# Substitutions at the interface of a minibinder with a bacterial Mrr domain protein

Target, a bacterial type IV restriction endonuclease Mrr domain-containing protein (possibly a single domain of it): MENNNSQGLTLTDLVFSLYCYRMGRENVINSKILKNIKVKGKNIEHRIDVYVEFVQMNNLERTIIKTIDSKNVKAKDVWQFDNLLKDLDFFPKGILYFNNKIDEDALKIAKKRNIQVIHFDVIEETIRNVSQTLDLILPDRNVIGDPFWVLMKVKNRTKDNTGDYFGLEDSIPLFTSKKLADALCKRNPDFAVFGLSQHHLSILISFVENGFLPELGIVCPSKQTSSTIDYNGVMYKIGCKNLKEIYMK

Starting design, a 68-residue minibinder: MSDTLKKQFKFLLEKAELMAENGDDDEFGPVFKNIYIQLKYIFDNPDDDDDDKLEKLLEYLKKFFIII

The two are predicted to dock like this:
């Protein structure tokens, strides 16, 4: 039985995961995605790195994916994959994923043989995944504070939340008053005010507890205002334990 | 990967592992596991030519995990 230790992760594992998430997110019906399977061909049995099938317009579409993580994909690698594809009796689409380099001759052969070649840049895919996840876990402009409001940096053109929290005195201020948050925001045009739902607050606390974000402070209304902070408020630093006990439902 | 980048990346990888282990109960647990798997792969398969891309990745991870 193969070891399930994460030290054994391969390009096949990453491409398989990509297809699983992509098909799930797009609600592709009757899809089947398999990794490291054997398929009987016309002449011999073949080992397939990733197998994908789905129904499109009442047609069963089948894709055979080869992953190559060597330093350089050679023409022989493409010929071997082409021979595999030709030995299958259901005429699959062939895709070759590689994560390093590919010879020009290999590219020419793949193009001639109608094999799609895709460079899998794991670093860029991770950046994309993190960016998309930030979009899911960050509040939008319509969220109502429950009970807190925060300032977060926005993109100038789209006003999309970037995920960067405003920092004050080495802490992230949590405002109990939207009016106070708005006042500070006027002096900080790259930021906008966002409400934290209980869900968003839970995520924020988790990030702070695990050392990913700085400490939190609660800003309460006050008649006395610091000359360096043009708003009527006082910030109390608060521990995550107290925050959870007092403000989490 | 440079020694400085390796140190920073190892720190974030350990944080990602903790989130993947601890944040397992809703729509974000599988996401954190996927991010951990990707970071683990990158760490185990270093390439000196990737330093610029790794710095970009660390900037995104900083937004995601750590603000100092």
């Amino acid at each position: 039985m193969e070891n399930n230790n994460s030290q054994g992760l391969t390009l096949t594992d990453l491409v398989f995961s990509l297809y699983c998430y992509r098909m799930g997110r797009e609600n592709v019906i009757n899809s089947k995605i398999l990794k490291n399977i054997k398929v009987k061909g016309k002449n011999i049995e073949h080992r397939i790195d990733v197998y994908v099938e789905f129904v499109q317009m009442n047609n069963l579409e089948r894709t055979i994916i080869k992953t190559i993580d060597s330093k350089n994909v050679k023409a022989k690698d493409v010929w071997q994959f082409d021979n595999l594809l030709k030995d299958l009796d259901f005429f699959p689409k062939g895709i070759l994923y590689f994560n390093n380099k590919i010879d020009e001759d290999a590219l020419k052969i793949a193009k001639k043989r109608n094999i799609q070649v895709i460079h899998f840049d794991v670093i860029e895919e991770t950046i994309r995944n993190v960016s998309q996840t930030l979009d899911l876990i960050l509040p939008d402009r319509n969220v109502i504070g429950d009970p807190f409001w925060v300032l977060m940096k926005v993109k100038n053109r789209t006003k999309d939340n970037t995920g960067d929290y405003f920092g004050l005195e080495d802490s992230i201020p949590l405002f109990t008053s939207k009016k106070l948050a708005d006042a500070l925001c006027k002096r900080n045009p790259d930021f906008a005010v966002f409400g934290l739902s209980q869900h968003h607050l839970s995520i924020l606390i988790s990030f702070v507890e695990n050392g990913f974000l700085p400490e939190l402070g609660i800003v309460c209304p006050s008649k006395q205002t610091s000359s360096t902070i043009d708003y009527n408020g006082v910030m109390y630093k608060i521990g995550c334990k107290n925050l959870k006990e007092i403000y989490m439902k | 990967m440079s020694d400085t980048l390796k140190k920073q990346f190892k720190f974030l990888l350990e944080k990602a592992e903790l989130m993947a282990e601890n944040g397992d109960d809703d729509e974000f647990g599988p996401v954190f596991k996927n991010i951990y798997i990707q970071l683990k792969y990158i760490f185990d398969n270093p390439d000196d030519d990737d330093d610029d891309k790794l710095e970009k990745l660390l900037e995104y991870l900083k937004k995601f995990f750590i603000i100092i």

The site was largely helical and hydrophobic. Binder helices 2 and 3 lay along the target segment from Asp121 to Ile137, and helix 2 also met target residues between Leu9 and Tyr21. Binder helix 1 reached target Phe212 at the rim. All structures and binding effects were computed, and none was measured experimentally. Each trial was built on, and compared with, the best design so far, termed the working design.

## The helix 2 face

Trial 1 combined F32M, N34K and Y41L in helix 2, and predicted binding was much weaker. Binder Tyr41 had rested against target Leu9, Thr10, Leu14 and Val122 while hydrogen bonding to Asn99. Binder Asn34 had hydrogen bonded to target Ser17 and touched Tyr21, whereas binder Phe32 had no consistent partner. The variant could not be placed reliably. Removing the ring and altering both hydrogen-bonding groups may have been responsible, but the effects could not be separated.

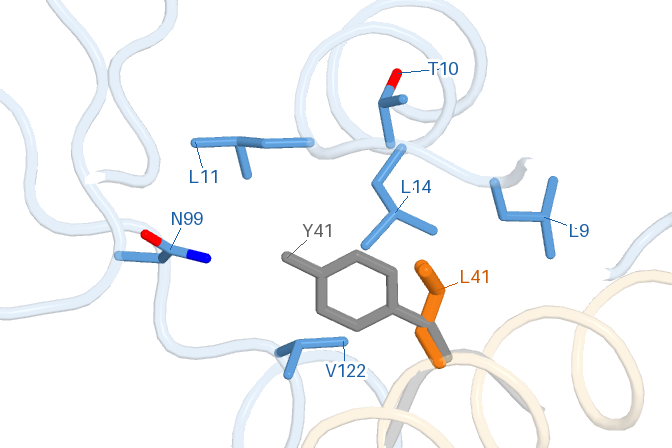
Y41L laid onto the earlier pose, with the old side chain in gray, the new one in orange and target residues, including Leu9, Leu14, Asn99 and Val122, in blue. Each close-up shows one of several predicted models, with close polar atoms joined by dashes; only those that persist from model to model count as bonds in the text.

In trial 2, F28L and Y41I reduced predicted binding. Binder position 28, in helix 2, exchanged target Ile137 for Ile203. Of the tyrosine's partners, binder Ile41 kept only target Leu14, suggesting that a short, branched side chain without a hydroxyl could not span this patch. The starting design was retained.

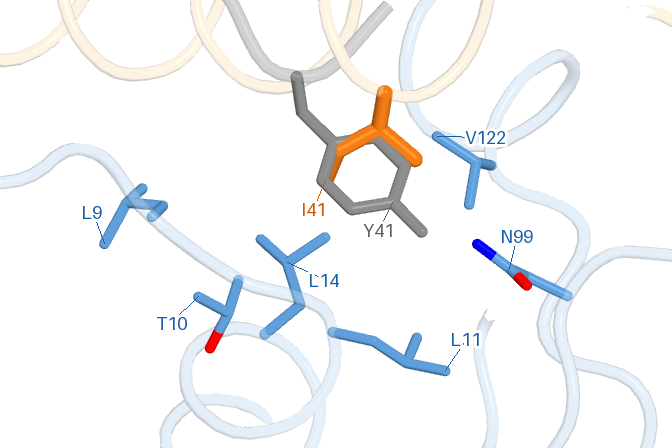
Y41I among target Leu9, Thr10, Leu14, Asn99 and Val122.

## The rim near target Phe212

Trial 3 introduced N22K in helix 1 and left predicted binding essentially unchanged. The asparagine had no regular contact, while the longer lysine reached target Phe212 and hydrogen bonded to the backbone of Asn210. These contacts may only have offset the cost of ordering a flexible side chain, and the substitution was not kept.

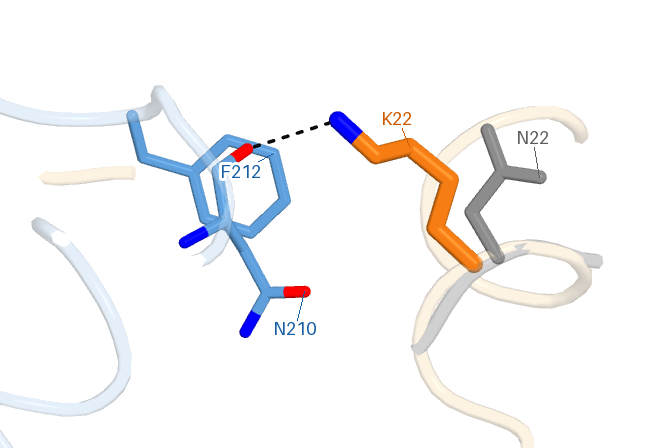
N22K beside target Asn210 and Phe212, with the old binder superposed on the new pose.

With I67Q and I68F at the binder's C terminus, trial 4 gave stronger predicted binding. Neither isoleucine had engaged the target consistently. Binder Gln67 now grazed target Gly163, Asp164 and Leu213, and binder Phe68 brushed target Tyr165 and Phe212. Binder Asn22 also gained a hydrogen bond to target Asn210. An amide near a polar loop and a ring near aromatic residues were plausible matches, although such light contacts explained the gain only partly. Both substitutions entered the working design.

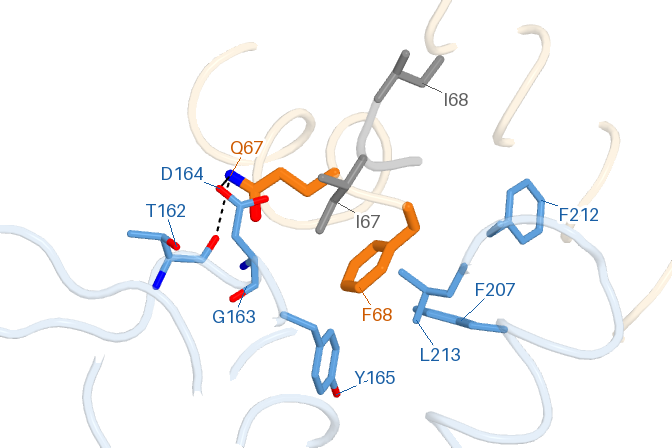
I67Q and I68F near target Gly163, Asp164, Tyr165, Phe212 and Leu213.

## Helix 2 along the central target helix

Trial 5 paired Q38K with Y41I, and predicted binding was weaker. Binder Lys38 stayed against target Thr126 but lacked the glutamine's hydrogen bond to Asn129, and binder Ile41 held none of the tyrosine's contacts. The binder shifted, gaining C-terminal contacts with target Ile137 and Leu138 while helix 1 lost contacts with Phe207, Asn210 and Phe212. The pair was discarded. As in trial 2, loss of the tyrosine was a likely cause, though not an isolated one.

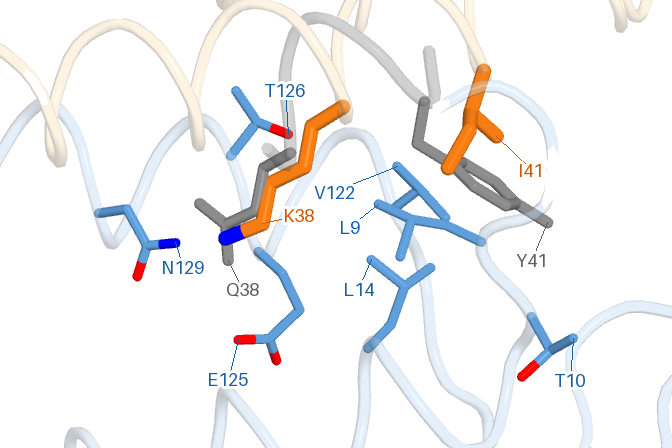
Q38K and Y41I with target Leu9, Leu14, Val122, Thr126 and Asn129.

K15Y, M19L and I35Q together reduced predicted binding in trial 6. In helix 1, binder Lys15 and Met19 had both leaned on target Phe212, with the methionine also reaching Phe207. Binder Tyr15 only skimmed target Ile203, and binder Leu19 had no lasting partner. In helix 2, binder Gln35 scarcely met target Val130, a nonpolar surface probably better suited to the original isoleucine. The pose moved, and new contacts, including a salt bridge from binder Lys63 to target Asp164, evidently did not compensate. None of the substitutions was kept.

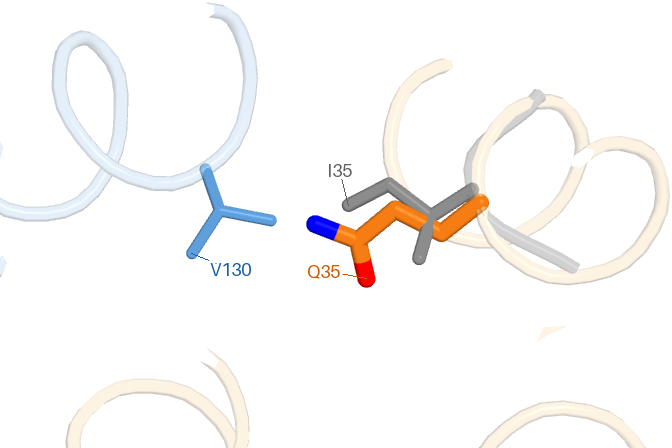
I35Q next to target Val130, with the old binder superposed on the new pose.

Trial 7 tested V31F alone, and predicted binding improved. Binder Val31 had contacted target Tyr21 and Thr133, and the phenylalanine kept both while extending to Asn129 and Val130. The larger ring probably filled space between the two target helices. Nearby, binder Phe28 gained target Thr133, binder Gln38 gained target Val122, and binder Asn34 hydrogen bonded to the backbone of target Leu18, although helix 1 lost some rim contacts. V31F was carried forward.

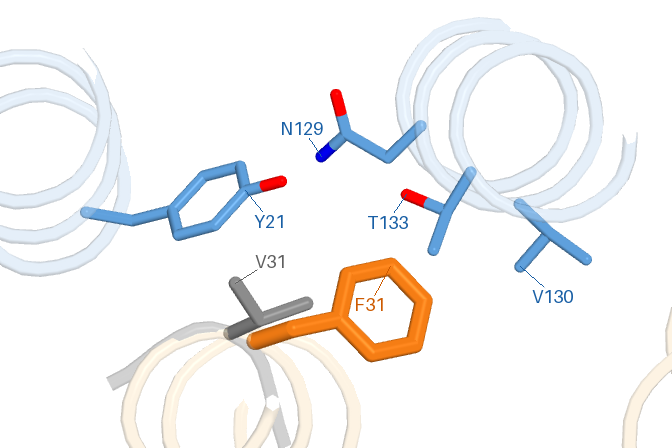
V31F among target Tyr21, Asn129, Val130 and Thr133, with the old binder superposed on the new pose.

## Helix 3 and the surrounding positions

Trial 8 comprised K40A, L57K and F65Y, which greatly reduced predicted binding. In the working design, binder Lys40 lay against target Leu9, binder Phe65 against target Phe207, and binder Leu57 among target Ile123, Thr126 and Ile127. No dependable pose emerged for the variant, which was dropped. Placing a charge in the leucine's largely nonpolar surroundings was a plausible cause, but the other substitutions may have contributed.

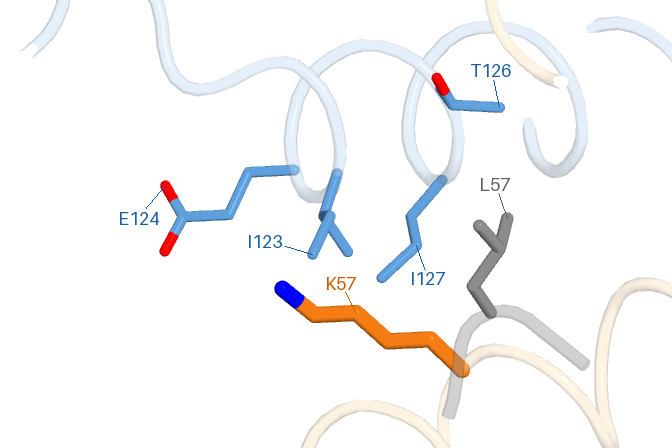
L57K laid onto the earlier pose, near target Ile123, Thr126 and Ile127.

In trial 9, I42M and F64Y gave much weaker predicted binding. Binder Met42, in helix 2, preserved the contacts with target Val122 and Ile123 and added Thr126. In helix 3, binder Phe64 had nestled among target Val130, Thr133, Leu134 and Ile137, but the tyrosine retained only Leu134. This suggested that the hydrophobic patch accommodated a hydroxyl poorly, without excluding a cost from the methionine. Neither was adopted.

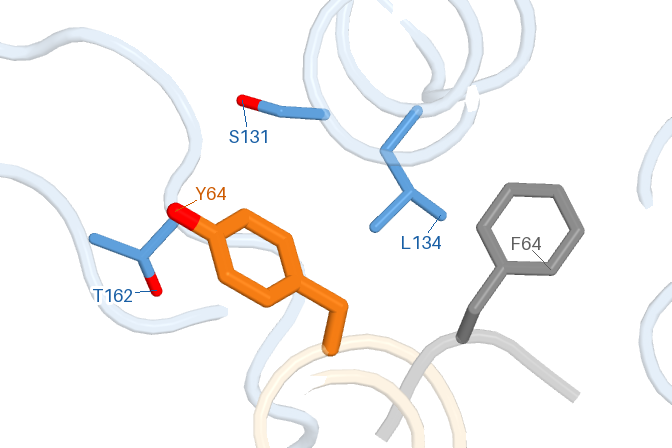
F64Y with target Ser131, Leu134 and Thr162, with the old binder superposed on the new pose.

F11M and F68S, in trial 10, made little difference to predicted binding. In helix 1, binder Met11 lost the phenylalanine's contacts with target Asn210 and Phe212. Binder position 68 traded packing against target Ile137 for a hydrogen bond to Asp164. Either the changes balanced or these peripheral rings contributed little, and the working design stood.

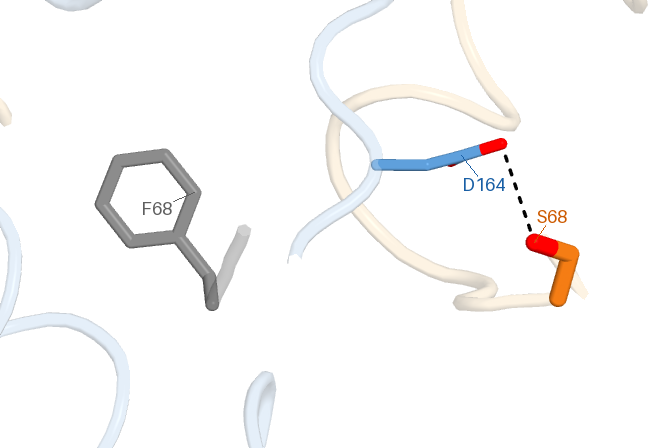
F68S beside target Asp164, with the old binder superposed on the new pose.

Trial 11 made the conservative helix 3 substitution K53R, with predicted binding about the same. Binder Lys53 already formed a salt bridge with target Asp121. The broader guanidinium group bridged both target Asp121 and Glu124, and the side chain also touched Ile123. Water competes for surface charges, which may explain why the extra ion pair brought no clear benefit. Lysine was retained.

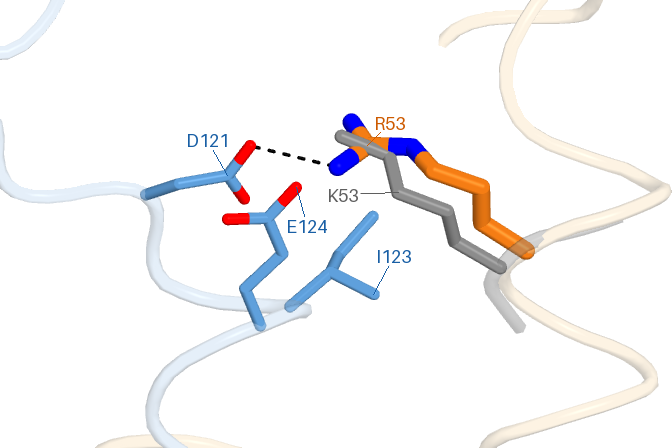
K53R with target Asp121, Ile123 and Glu124.

After K40R and K63L in trial 12, predicted binding was again effectively unchanged. Binder Arg40 rested on target Leu9 as the lysine had. Binder Leu63 kept target Leu134 and gained Thr162 but gave up the salt bridge to Asp164, which therefore appeared replaceable. The pair was not carried forward.

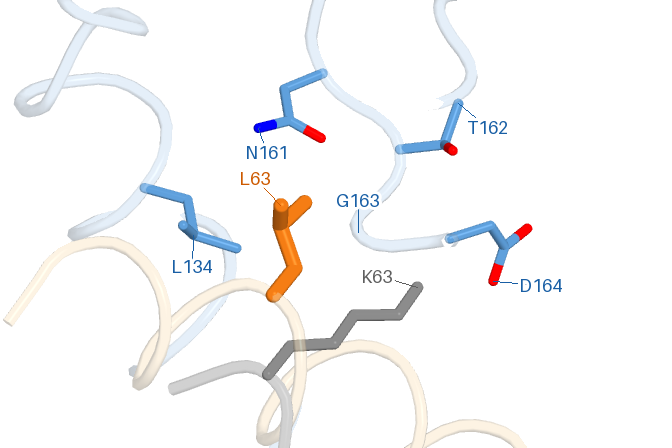
K63L near target Leu134, Thr162 and Asp164.

Trial 13 combined I42W with I66R, and predicted binding fell sharply. Binder Trp42 met the same target residues as the isoleucine, Val122 and Ile123, while binder Asp50 lost its contact with the latter. Binder position 66 left target Ile203 and Phe207 to form a salt bridge with Asp164 and a hydrogen bond to the Thr162 backbone. The contacts did not readily explain so large a loss, although the bulky indole may have crowded its neighbours. The variant was set aside.

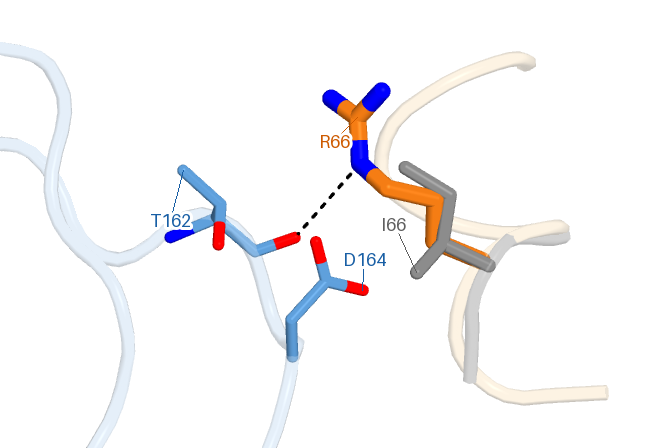
I66R beside target Thr162 and Asp164, with the old binder superposed on the new pose.

In trial 14, E27D, F65I and I66V weakened predicted binding. Binder loop position 27 had no stable partner in either form. In helix 3, binder Ile65 lost the ring's contact with target Phe207, and binder Val66 touched target Phe212 in place of Ile203 and Phe207. The smaller side chains probably covered this hydrophobic surface less well, and the working design was left as it was.

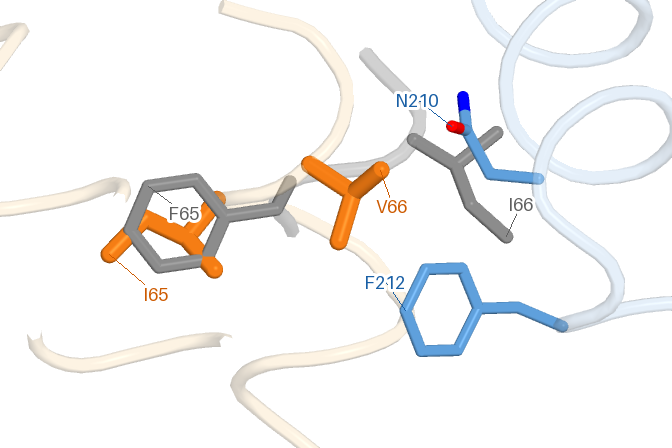
F65I and I66V near target Asn210 and Phe212, with the old binder superposed on the new pose.

## The surface around target Val130

Trial 15 introduced G23L and I35L, and predicted binding was stronger. Binder position 23, in helix 1, made no persistent contact before or after. Binder Leu35, in helix 2, only lightly touched target Thr126 and Val130, much like the isoleucine. Elsewhere, binder Lys53, Lys63 and Gln67 gained contacts with target Ile123, Asn161 and Phe207, respectively. Direct contacts did not account for the result, but leucine favors helices more than glycine or isoleucine does and may have steadied the binder. Both substitutions joined the working design.

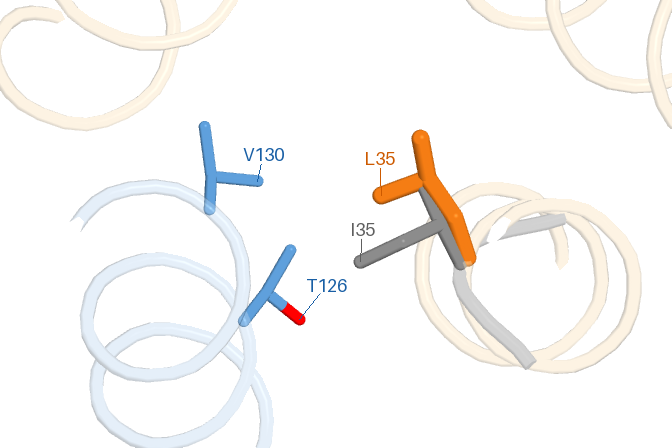
I35L with target Thr126 and Val130, with the old binder superposed on the new pose.

Y60L, F64L and I66K, all in helix 3, improved predicted binding in trial 16. Binder Leu60 kept target Ile127 but not Ser131, and binder Leu64 kept target Val130 and Leu134 but not Thr133 or Ile137. Binder Ile66 had by then lain against target Asp164, and the lysine added a salt bridge there and a hydrogen bond to the Thr162 backbone. The combination seemingly preserved the main nonpolar contacts while complementing an acidic loop, though no substitution could be credited alone. Arginine had made the same polar contacts in trial 13, pointing to I42W as the likelier liability there. All three substitutions were kept.

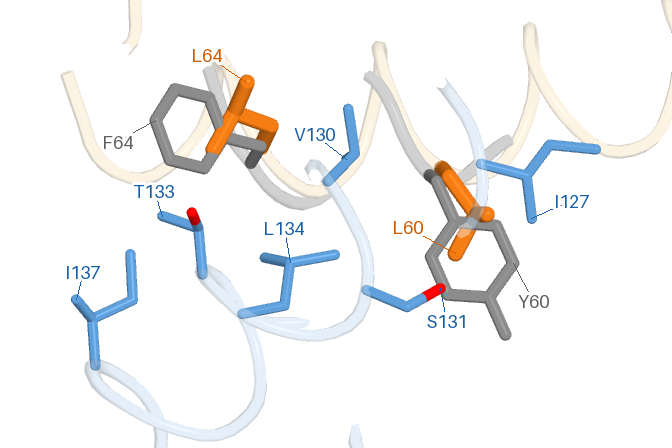
Y60L and F64L along target Ile127, Val130, Ser131, Thr133, Leu134 and Ile137.

## The interface as a whole

The best design overall came from trial 16: MSDTLKKQFKFLLEKAELMAENLDDDEFGPFFKNLYIQLKYIFDNPDDDDDDKLEKLLELLKKLFKQF

It carried G23L, V31F, I35L, Y60L, F64L, I66K, I67Q and I68F. Its interface was modelled with confidence, and its predicted binding was much stronger than that of the starting design.

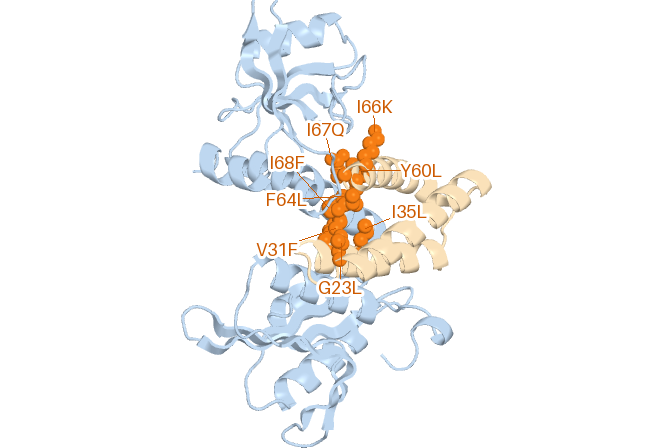
The final complex, with the target in pale blue, the binder in pale orange and side chains that differ from the start as orange spheres.

The predictions favored a hydrophobic binder face along target Val122 to Ile137. On binder helix 2, this meant an aromatic ring at 31, the only gain traced to a single substitution, together with Tyr41, hydrogen-bonding amides at 34 and 38, and medium-sized aliphatic residues at 35 and 42. On binder helix 3, it meant leucines at 57, 60 and 64, flanked by a positive charge at 53 near target Asp121 and by binder Lys63, Lys66 and Gln67 facing the target loop from Asn161 to Asp164. Extra polar contacts from binder positions 22 and 53 brought no clear benefit. Judging from combined substitutions, the predictions argued against replacing binder Tyr41 with an aliphatic residue, enlarging position 42, shrinking Phe65, or placing polar or charged groups at 35, 57 and 64.